Nanobody design against a DUF2190 family protein from Planctomycetota

Target sequence: MAKLIQTGHQIDYTPGADVAAGAVVVQGGLVGVAHTVIPANTLGSLGVSGVYQFDKAAGGGTAIAVGVNAYWDAAESEATADDDEGGNVLLGKAVATAGDAATTVNVLLGN

Starting nanobody (VHH): QVQLQESGGGLVQAGGSLRLSCAASGNTFSTDDMGWYRQAPGKEREFVAAIKVDRPNKYADSVKGRFTISRDNAKNTVYLQMNSLKPEDTAVYYCASVDDDYWGQGTQVTVSS

Co-folded model of the target and the binder:
């Protein structure tokens, strides 16, 4: 049995340390984006659905084509098509091609 | 049809400076992000700097503090001011429209020791 709790565009989140606006927060396989600053130990919210623009490495070999899975490289704070053998969490599908020159990619979160 | 034309490359001694220009023709020079990239022999093209409309400019770590990207929208031109040049900065430098993936033909920069 299941019931609707909320529409699911945002979820509650209380961080252990300050979270900057625009920060990507990963909880297991759940990807969220802080729309505003969330101070440590303060109830805030994360966006968990929709299309978000993420930073992306640029240069040769970095293109992410439309429809390709984008992953979050937490060490570099960048989206990539490289899943790092399961080490990078899935963000979702790129909604437009981001070529080698691109420094960002738009991704529909696949939560 | 859109063309990007780089200029300002050349031979310079280490520690010297150059300013590269990227002139856009056609209708693609707009409020879009523009960037500079470089390719040394035997290497892949690498990111150097991007000038962004609504966000801070971005620089590769190897050039931060030495290179400055700027634009003159009245002239449809993007510049790369390169200071304190090193031999490892030797490459063909390309201008690109970041969002549209259009590329110039490149200008050679050679930094002698």
């Amino acid at each position: 049995m299941a019931k609707l709790i909320q529409t699911g565009h945002q979820i509650d989140y209380t961080p252990g340390a300050d979270v900057a606006a625009g920060a990507v927060v990963v909880q297991g396989g759940l990807v969220g984006v802080a729309h505003t600053v969330i101070p440590a130990n303060t109830l805030g919210s994360l966006g968990v659905s929709g299309v978000y623009q993420f930073d992306k490495a640029a240069g040769g070999g970095t293109a992410i084509a439309v429809g390709v899975n984008a992953y979050w490289d937490a060490a570099e704070s960048e989206a990539t098509a490289d899943d790092d053998e399961g080490g990078n969490v899935l963000l979702g599908k790129a909604v437009a091609t981001a070529g080698d020159a691109a420094t960002t990619v738009n991704v529909l979160l696949g939560n | 049809q859109v063309q990007l034309q780089e200029s300002g490359g050349g031979l310079v001694q280490a520690g010297g400076s150059l300013r590269l220009s990227c002139a856009a023709s056609g209708n693609t020079f707009s409020t879009d992000d523009m960037g500079w990239y470089r390719q040394a022999p035997g290497k892949e093209r690498e990111f150097v700097a991007a000038i962004k409309v609504d966000r801070p400019n971005k620089y590769a770590d190897s050039v931060k503090g030495r290179f400055t990207i700027s634009r003159d929208n009245a002239k449809n031109t993007v510049y790369l001011q390169m200071n304190s040049l090193k031999p490892e900065d030797t490459a063909v430098y390309y201008c690109a429209s970041v969002d549209d993936d259009y590329w110039g033909q490149g200008t050679q920069v050679t930094v002698s020791s």

The site centred on the target's Ala101–Thr103 loop, with Gln53, Ala58, Gly60 and Glu78 around it. The binder's framework supplied much of the starting interface: Tyr37 and Trp103 lay against target Ala101, Phe47 covered Ala58 and Thr103, and Arg45 formed a backbone hydrogen bond with Gly60. Residues are numbered sequentially along each chain, not by an antibody scheme.

All structures and changes in binding described here were computed, and none was checked by experiment. Substitutions were made in the binder, each time on the best design so far, called the incumbent.

Candidate 1. Val98Ala, in CDR3, was predicted to be tolerated, with little change. Valine had rested against target Ala102, a contact that may have been worth little, although the variant could not be placed reliably. The starting design remained the incumbent.

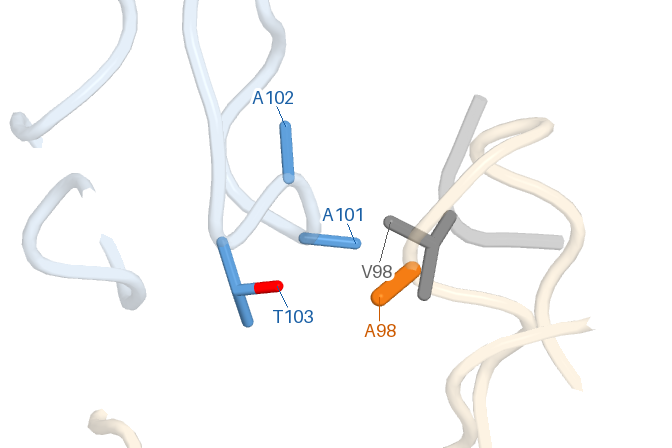
Val98Ala beside target Ala101–Thr103, with the old side chain gray, the new one orange and target residues blue. These views use one predicted model apiece and draw its polar contacts as dashes; a bond that most other predictions lack is treated as absent in the text.

Candidate 2. Arg55His in CDR2, with Val98Met and Asp101His in CDR3, lowered predicted affinity. Arg55 had hydrogen-bonded to target Gln53, Val98 had met Ala102, and Asp101 had only grazed the Gly99–Ala101 stretch. With no dependable pose, the loss could not be traced to any one change, and all three were dropped.

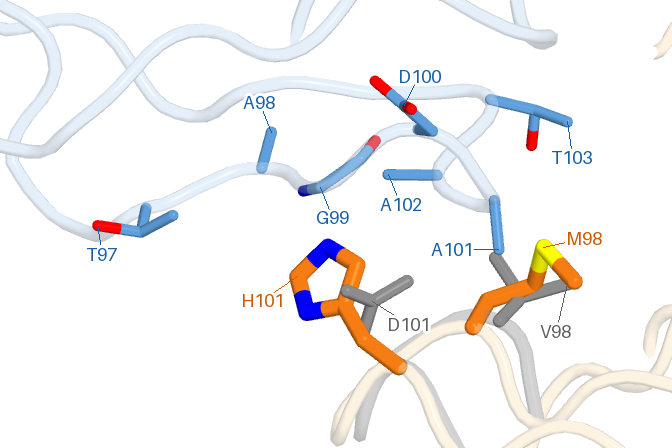
Val98Met and Asp101His near target Thr97–Thr103, overlaid on the earlier pose.

Candidate 3. Ala50Pro, in CDR2, made binding less likely, by the model. Alanine had scarcely reached target Thr103, and the variant's placement was uncertain. Proline lacks a backbone NH and may have disturbed the binder's own strand, so alanine stayed.

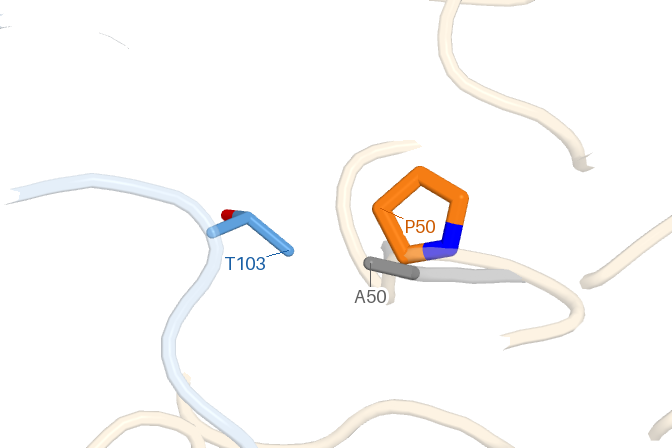
Ala50Pro near target Thr103, overlaid on the earlier pose.

Candidate 4. Lys52Ser, Arg55Leu and Lys58His, all in CDR2, were together predicted to be damaging. The original residues had hydrogen-bonded to target Thr103 and Gln53 and formed a salt bridge with Glu78, respectively. No clear pose emerged, but removing three long, positive side chains plausibly weakened this polar network. The set was discarded.

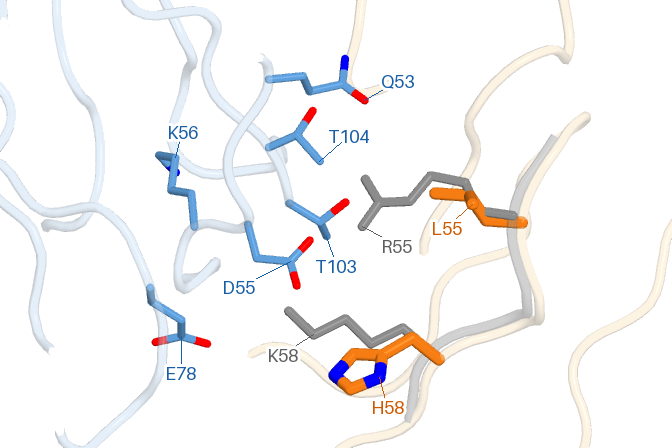
Lys58His and Arg55Leu near target Gln53, Asp55, Glu78 and Thr103, overlaid on the earlier pose.

Candidate 5. Arg55Trp raised predicted affinity. Where arginine had offered a hydrogen bond to target Gln53, tryptophan lay across Gln53, Asp55 and Thr104 and hydrogen-bonded to Asp55. Binder Lys52 meanwhile traded its bond to Thr103 for packing against Thr104. A broad ring with an NH donor appeared well suited to this polar strand surface, and the candidate became the incumbent.

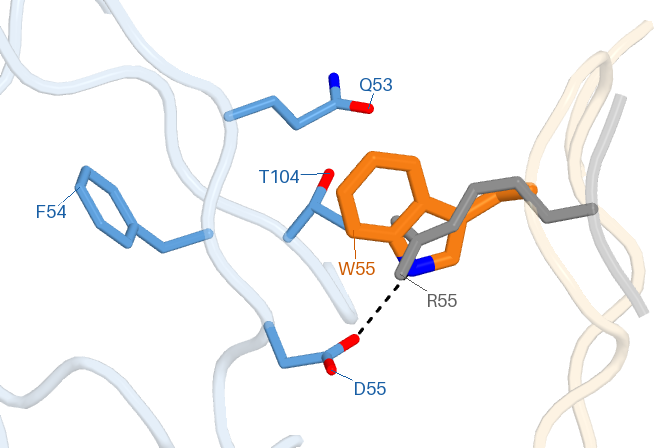
Arg55Trp with target Gln53, Phe54, Asp55 and Thr104.

Candidate 6. With Trp55Arg, Val98Leu and Asp101Glu, predicted affinity was far lower. The changes removed the tryptophan ring, enlarged the residue beside target Ala102, and lengthened an aspartate that touched Gly99 and bonded to the Ala101 backbone. The reversal at 55 probably contributed, but the pose was unresolved and the effects could not be separated. None was kept.

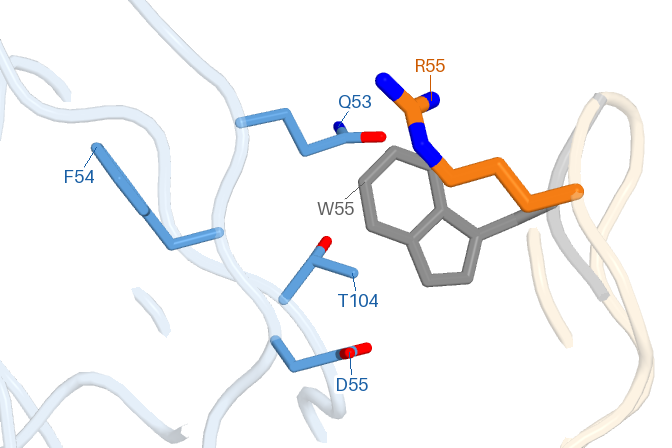
Trp55Arg by target Gln53–Asp55 and Thr104, overlaid on the earlier pose.

Candidate 7. Lys58Asn was predicted to be severely damaging. Lysine had paired with target Glu78, bonded to the Lys56 backbone and leaned on Thr103. The variant had no trustworthy pose, but a short, neutral amide could hardly supply the same reach or charge. Lysine was retained.

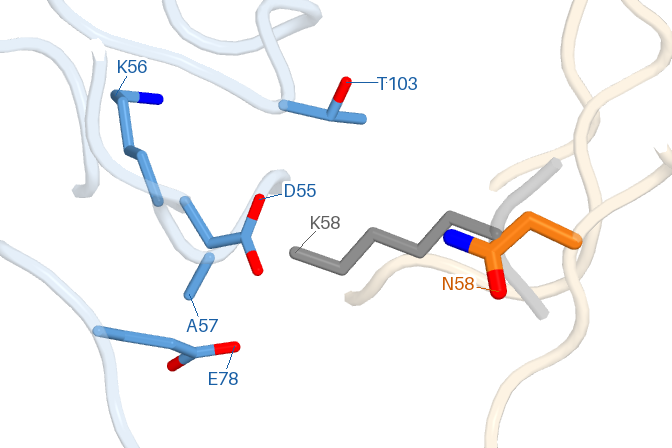
Lys58Asn near target Asp55, Lys56, Glu78 and Thr103.

Candidate 8. Trp55Ile left the binder less likely to bind, by the model, and was rejected. Isoleucine is hydrophobic but has neither the flat face that covered target Gln53, Asp55 and Thr104 nor a side-chain donor. Although its pose was uncertain, the result suggested that hydrophobicity alone was insufficient.

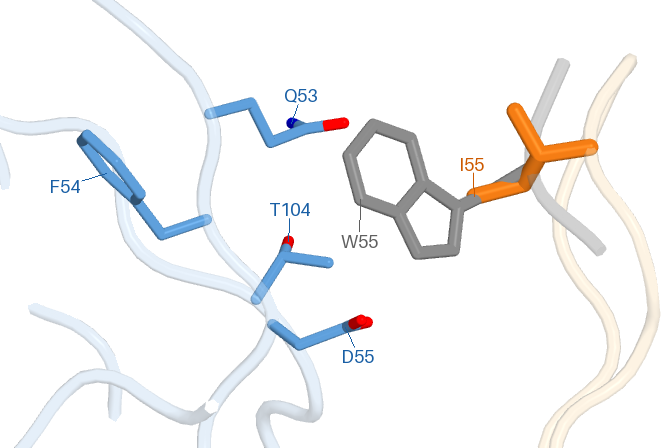
Trp55Ile by target Gln53–Asp55 and Thr104, overlaid on the earlier pose.

Candidate 9. Lys58Pro cut predicted affinity sharply, and lysine again stayed. The variant could not be positioned with confidence. Like asparagine, proline could not form the salt bridge to target Glu78, and it may also have strained the binder's backbone.

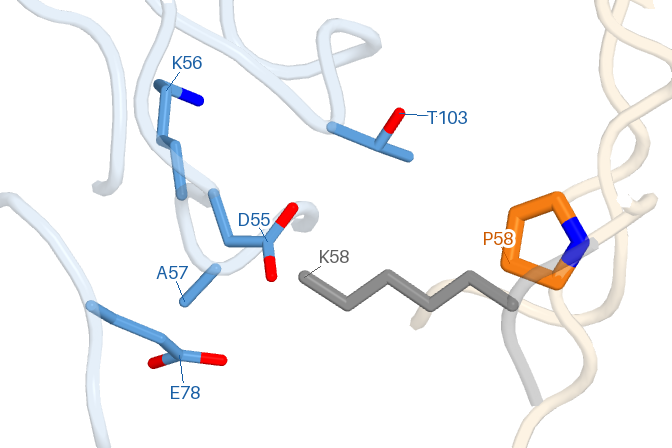
Lys58Pro near target Asp55, Lys56, Glu78 and Thr103.

Candidate 10. Ala50Lys made binding much less likely, by the model, and was not adopted. A long, charged side chain replaced a methyl group at the edge of target Thr103. No reliable pose showed the consequence, though crowding or burial of the charge was plausible.

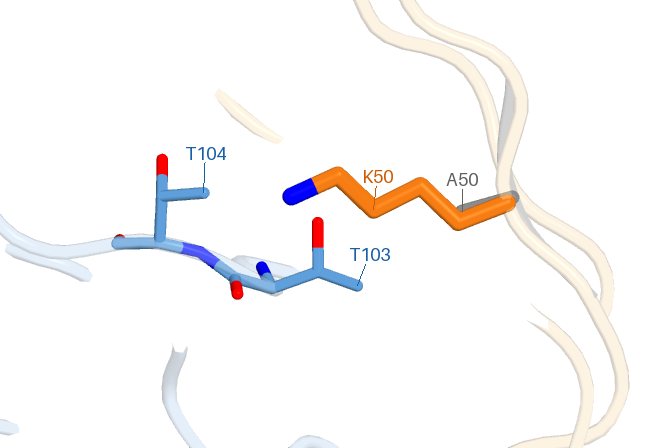
Ala50Lys near target Thr103 and Thr104, overlaid on the earlier pose.

Candidate 11. Val98Glu was predicted to be advantageous. Valine had packed only against target Ala102, whereas glutamate ran along Ala101–Thr103 and hydrogen-bonded to both the backbone and side chain of Thr103. Binder Lys52 also regained its bond to that threonine. The carboxylate probably helped by satisfying the loop's exposed donors, and this design became the incumbent.

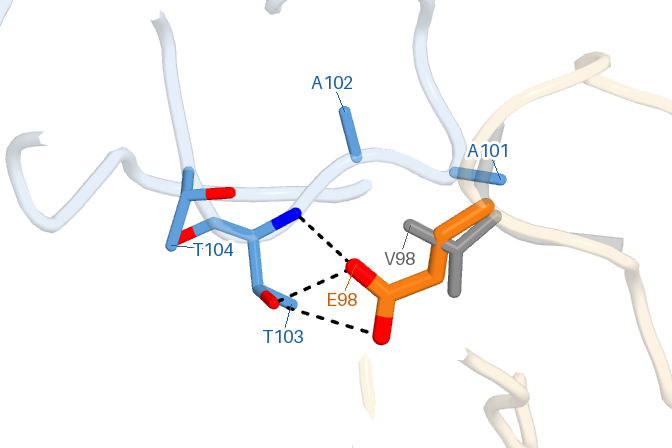
Val98Glu with target Ala101–Thr104.

Candidate 12. Predicted affinity was lower with Glu98Ala. Alanine merely brushed target Ala101 and Ala102, and the bonds from this position to Thr103 vanished. Binder Lys52 gained a salt bridge to target Asp55, while Trp55 moved its hydrogen bond from Asp55 to Gln53 and reached Phe54. These adjustments apparently did not compensate, so glutamate stayed.

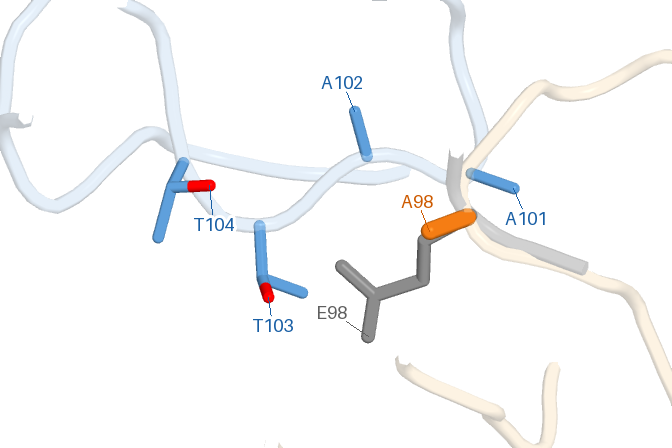
Glu98Ala with target Ala101–Thr104.

Candidate 13. Asp33Gln in CDR1, combined with Lys52Arg and Glu98Ala, gave higher predicted affinity. Lys52 had bonded only to the side chain of target Thr103, but arginine also reached its backbone and formed a salt bridge with Asp55. Ala98 made only glancing contact, and neither residue at 33 engaged the target steadily. Binder Trp55 again switched its bond to Gln53 and met Phe54, Lys58 lost its bond to the target's Lys56 backbone, and Asp61 came close to the like-charged target Glu76. Since Glu98Ala alone had been unfavorable, the other changes evidently offset it. Arginine may have taken over glutamate's hold on Thr103, but its effect was not separated from that of Gln33. All three passed into the new incumbent.

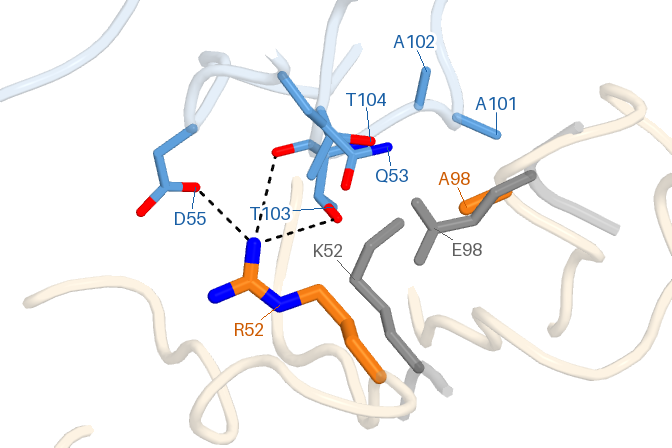
Glu98Ala and Lys52Arg with target Gln53, Asp55 and Ala101–Thr104.

Candidate 14. Asp101Tyr was predicted to be roughly neutral and was not carried forward. Tyrosine did not keep aspartate's contacts with target Gly99 and the Ala101 backbone, and binder Trp103 lost its packing on Asp100. Binder Gln33, however, gained bonds to the Ala101 and Thr103 backbones, which may have balanced the losses.

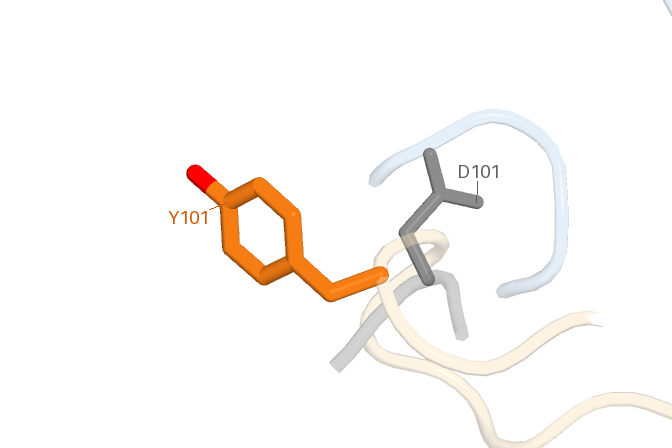
Asp101Tyr, with the old binder overlaid on the new pose and no target residue close enough to draw.

Candidate 15. Arg52Asn, Trp55Ser and Ala98Thr were predicted to be highly damaging as a set. Short polar residues replaced the arginine linking target Asp55 to Thr103 and the ring covering Gln53–Asp55, while the lightly engaged position 98 grew. Lost reach in CDR2 was a likely cause, but the pose was uncertain and no change was isolated. The incumbent stood.

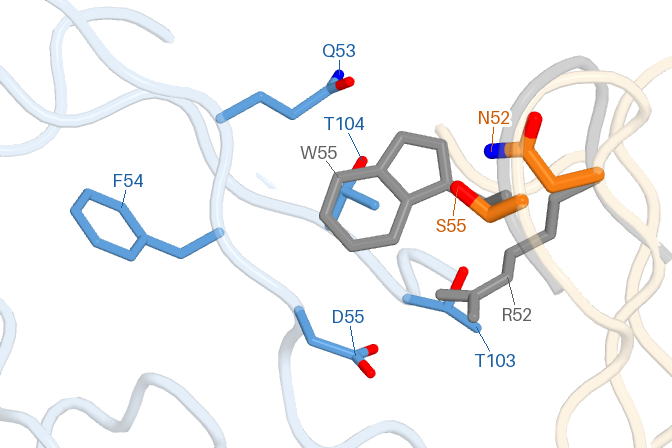
Trp55Ser and Arg52Asn near target Gln53, Asp55, Thr103 and Thr104, overlaid on the earlier pose.

Candidate 16. Trp55Val produced a large fall in predicted affinity and was discarded. Valine kept no steady contact with the surface tryptophan had covered. Binder Arg52 also lost its bond to the target's Thr103 backbone, and Lys58 lost a salt bridge to Asp55. Asp61 moved away from target Glu76, evidently to little benefit. The ring thus seemed to support its neighbours' contacts as well as its own.

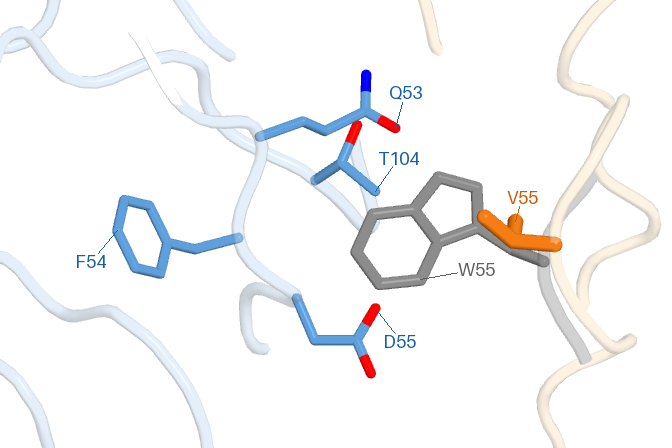
Trp55Val with target Gln53, Phe54, Asp55 and Thr104.

Candidate 17. Ser97Asn, in CDR3, left predicted affinity about level. Both residues only skimmed target Ala101, consistent with a minor role at the interface. Serine was kept.

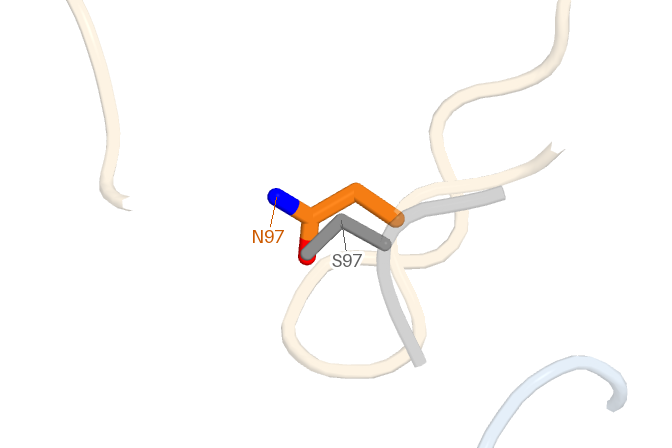
Ser97Asn, with no target residue close enough to draw.

Candidate 13 was the best design overall, with a confidently modelled interface and a predicted affinity far above that of the start. It carried Asp33Gln, Lys52Arg, Arg55Trp and Val98Ala.

Final sequence: QVQLQESGGGLVQAGGSLRLSCAASGNTFSTDQMGWYRQAPGKEREFVAAIRVDWPNKYADSVKGRFTISRDNAKNTVYLQMNSLKPEDTAVYYCASADDDYWGQGTQVTVSS

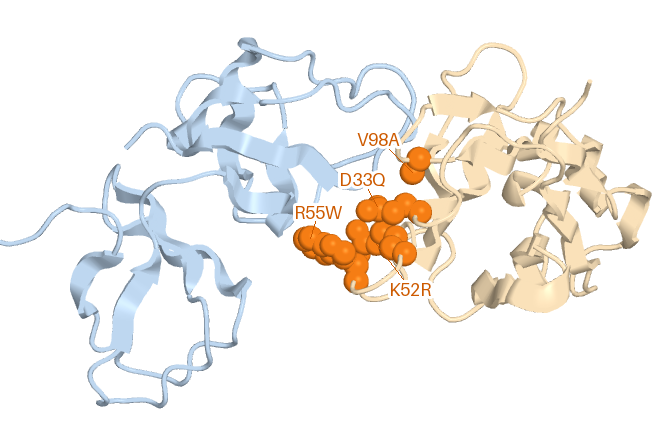
The final complex, with the target pale blue, the binder pale orange and side chains that differ from the start as orange spheres.

Against this target, the predictions favored a CDR2 built on long or broad side chains. Binder position 55 did best with tryptophan spread over target Gln53–Asp55 and Thr104, and position 58 with lysine reaching the acidic Glu78 and Asp55. Hydrogen bonding to both the backbone and side chain of target Thr103 accompanied the later gains, supplied either by Glu98 or by Arg52 in a design that also had Gln33 and Ala98. The framework contacts of Tyr37, Arg45, Phe47 and Trp103 were present from the start and in the final design, but were never tested by substitution.

The predictions argued against isoleucine or valine at binder position 55, asparagine or proline at 58, and proline or lysine in place of the small Ala50. They also disfavored removing Glu98 with no other change to compensate. Positions 97 and 101 each accepted the one single substitution tried, without a predicted gain.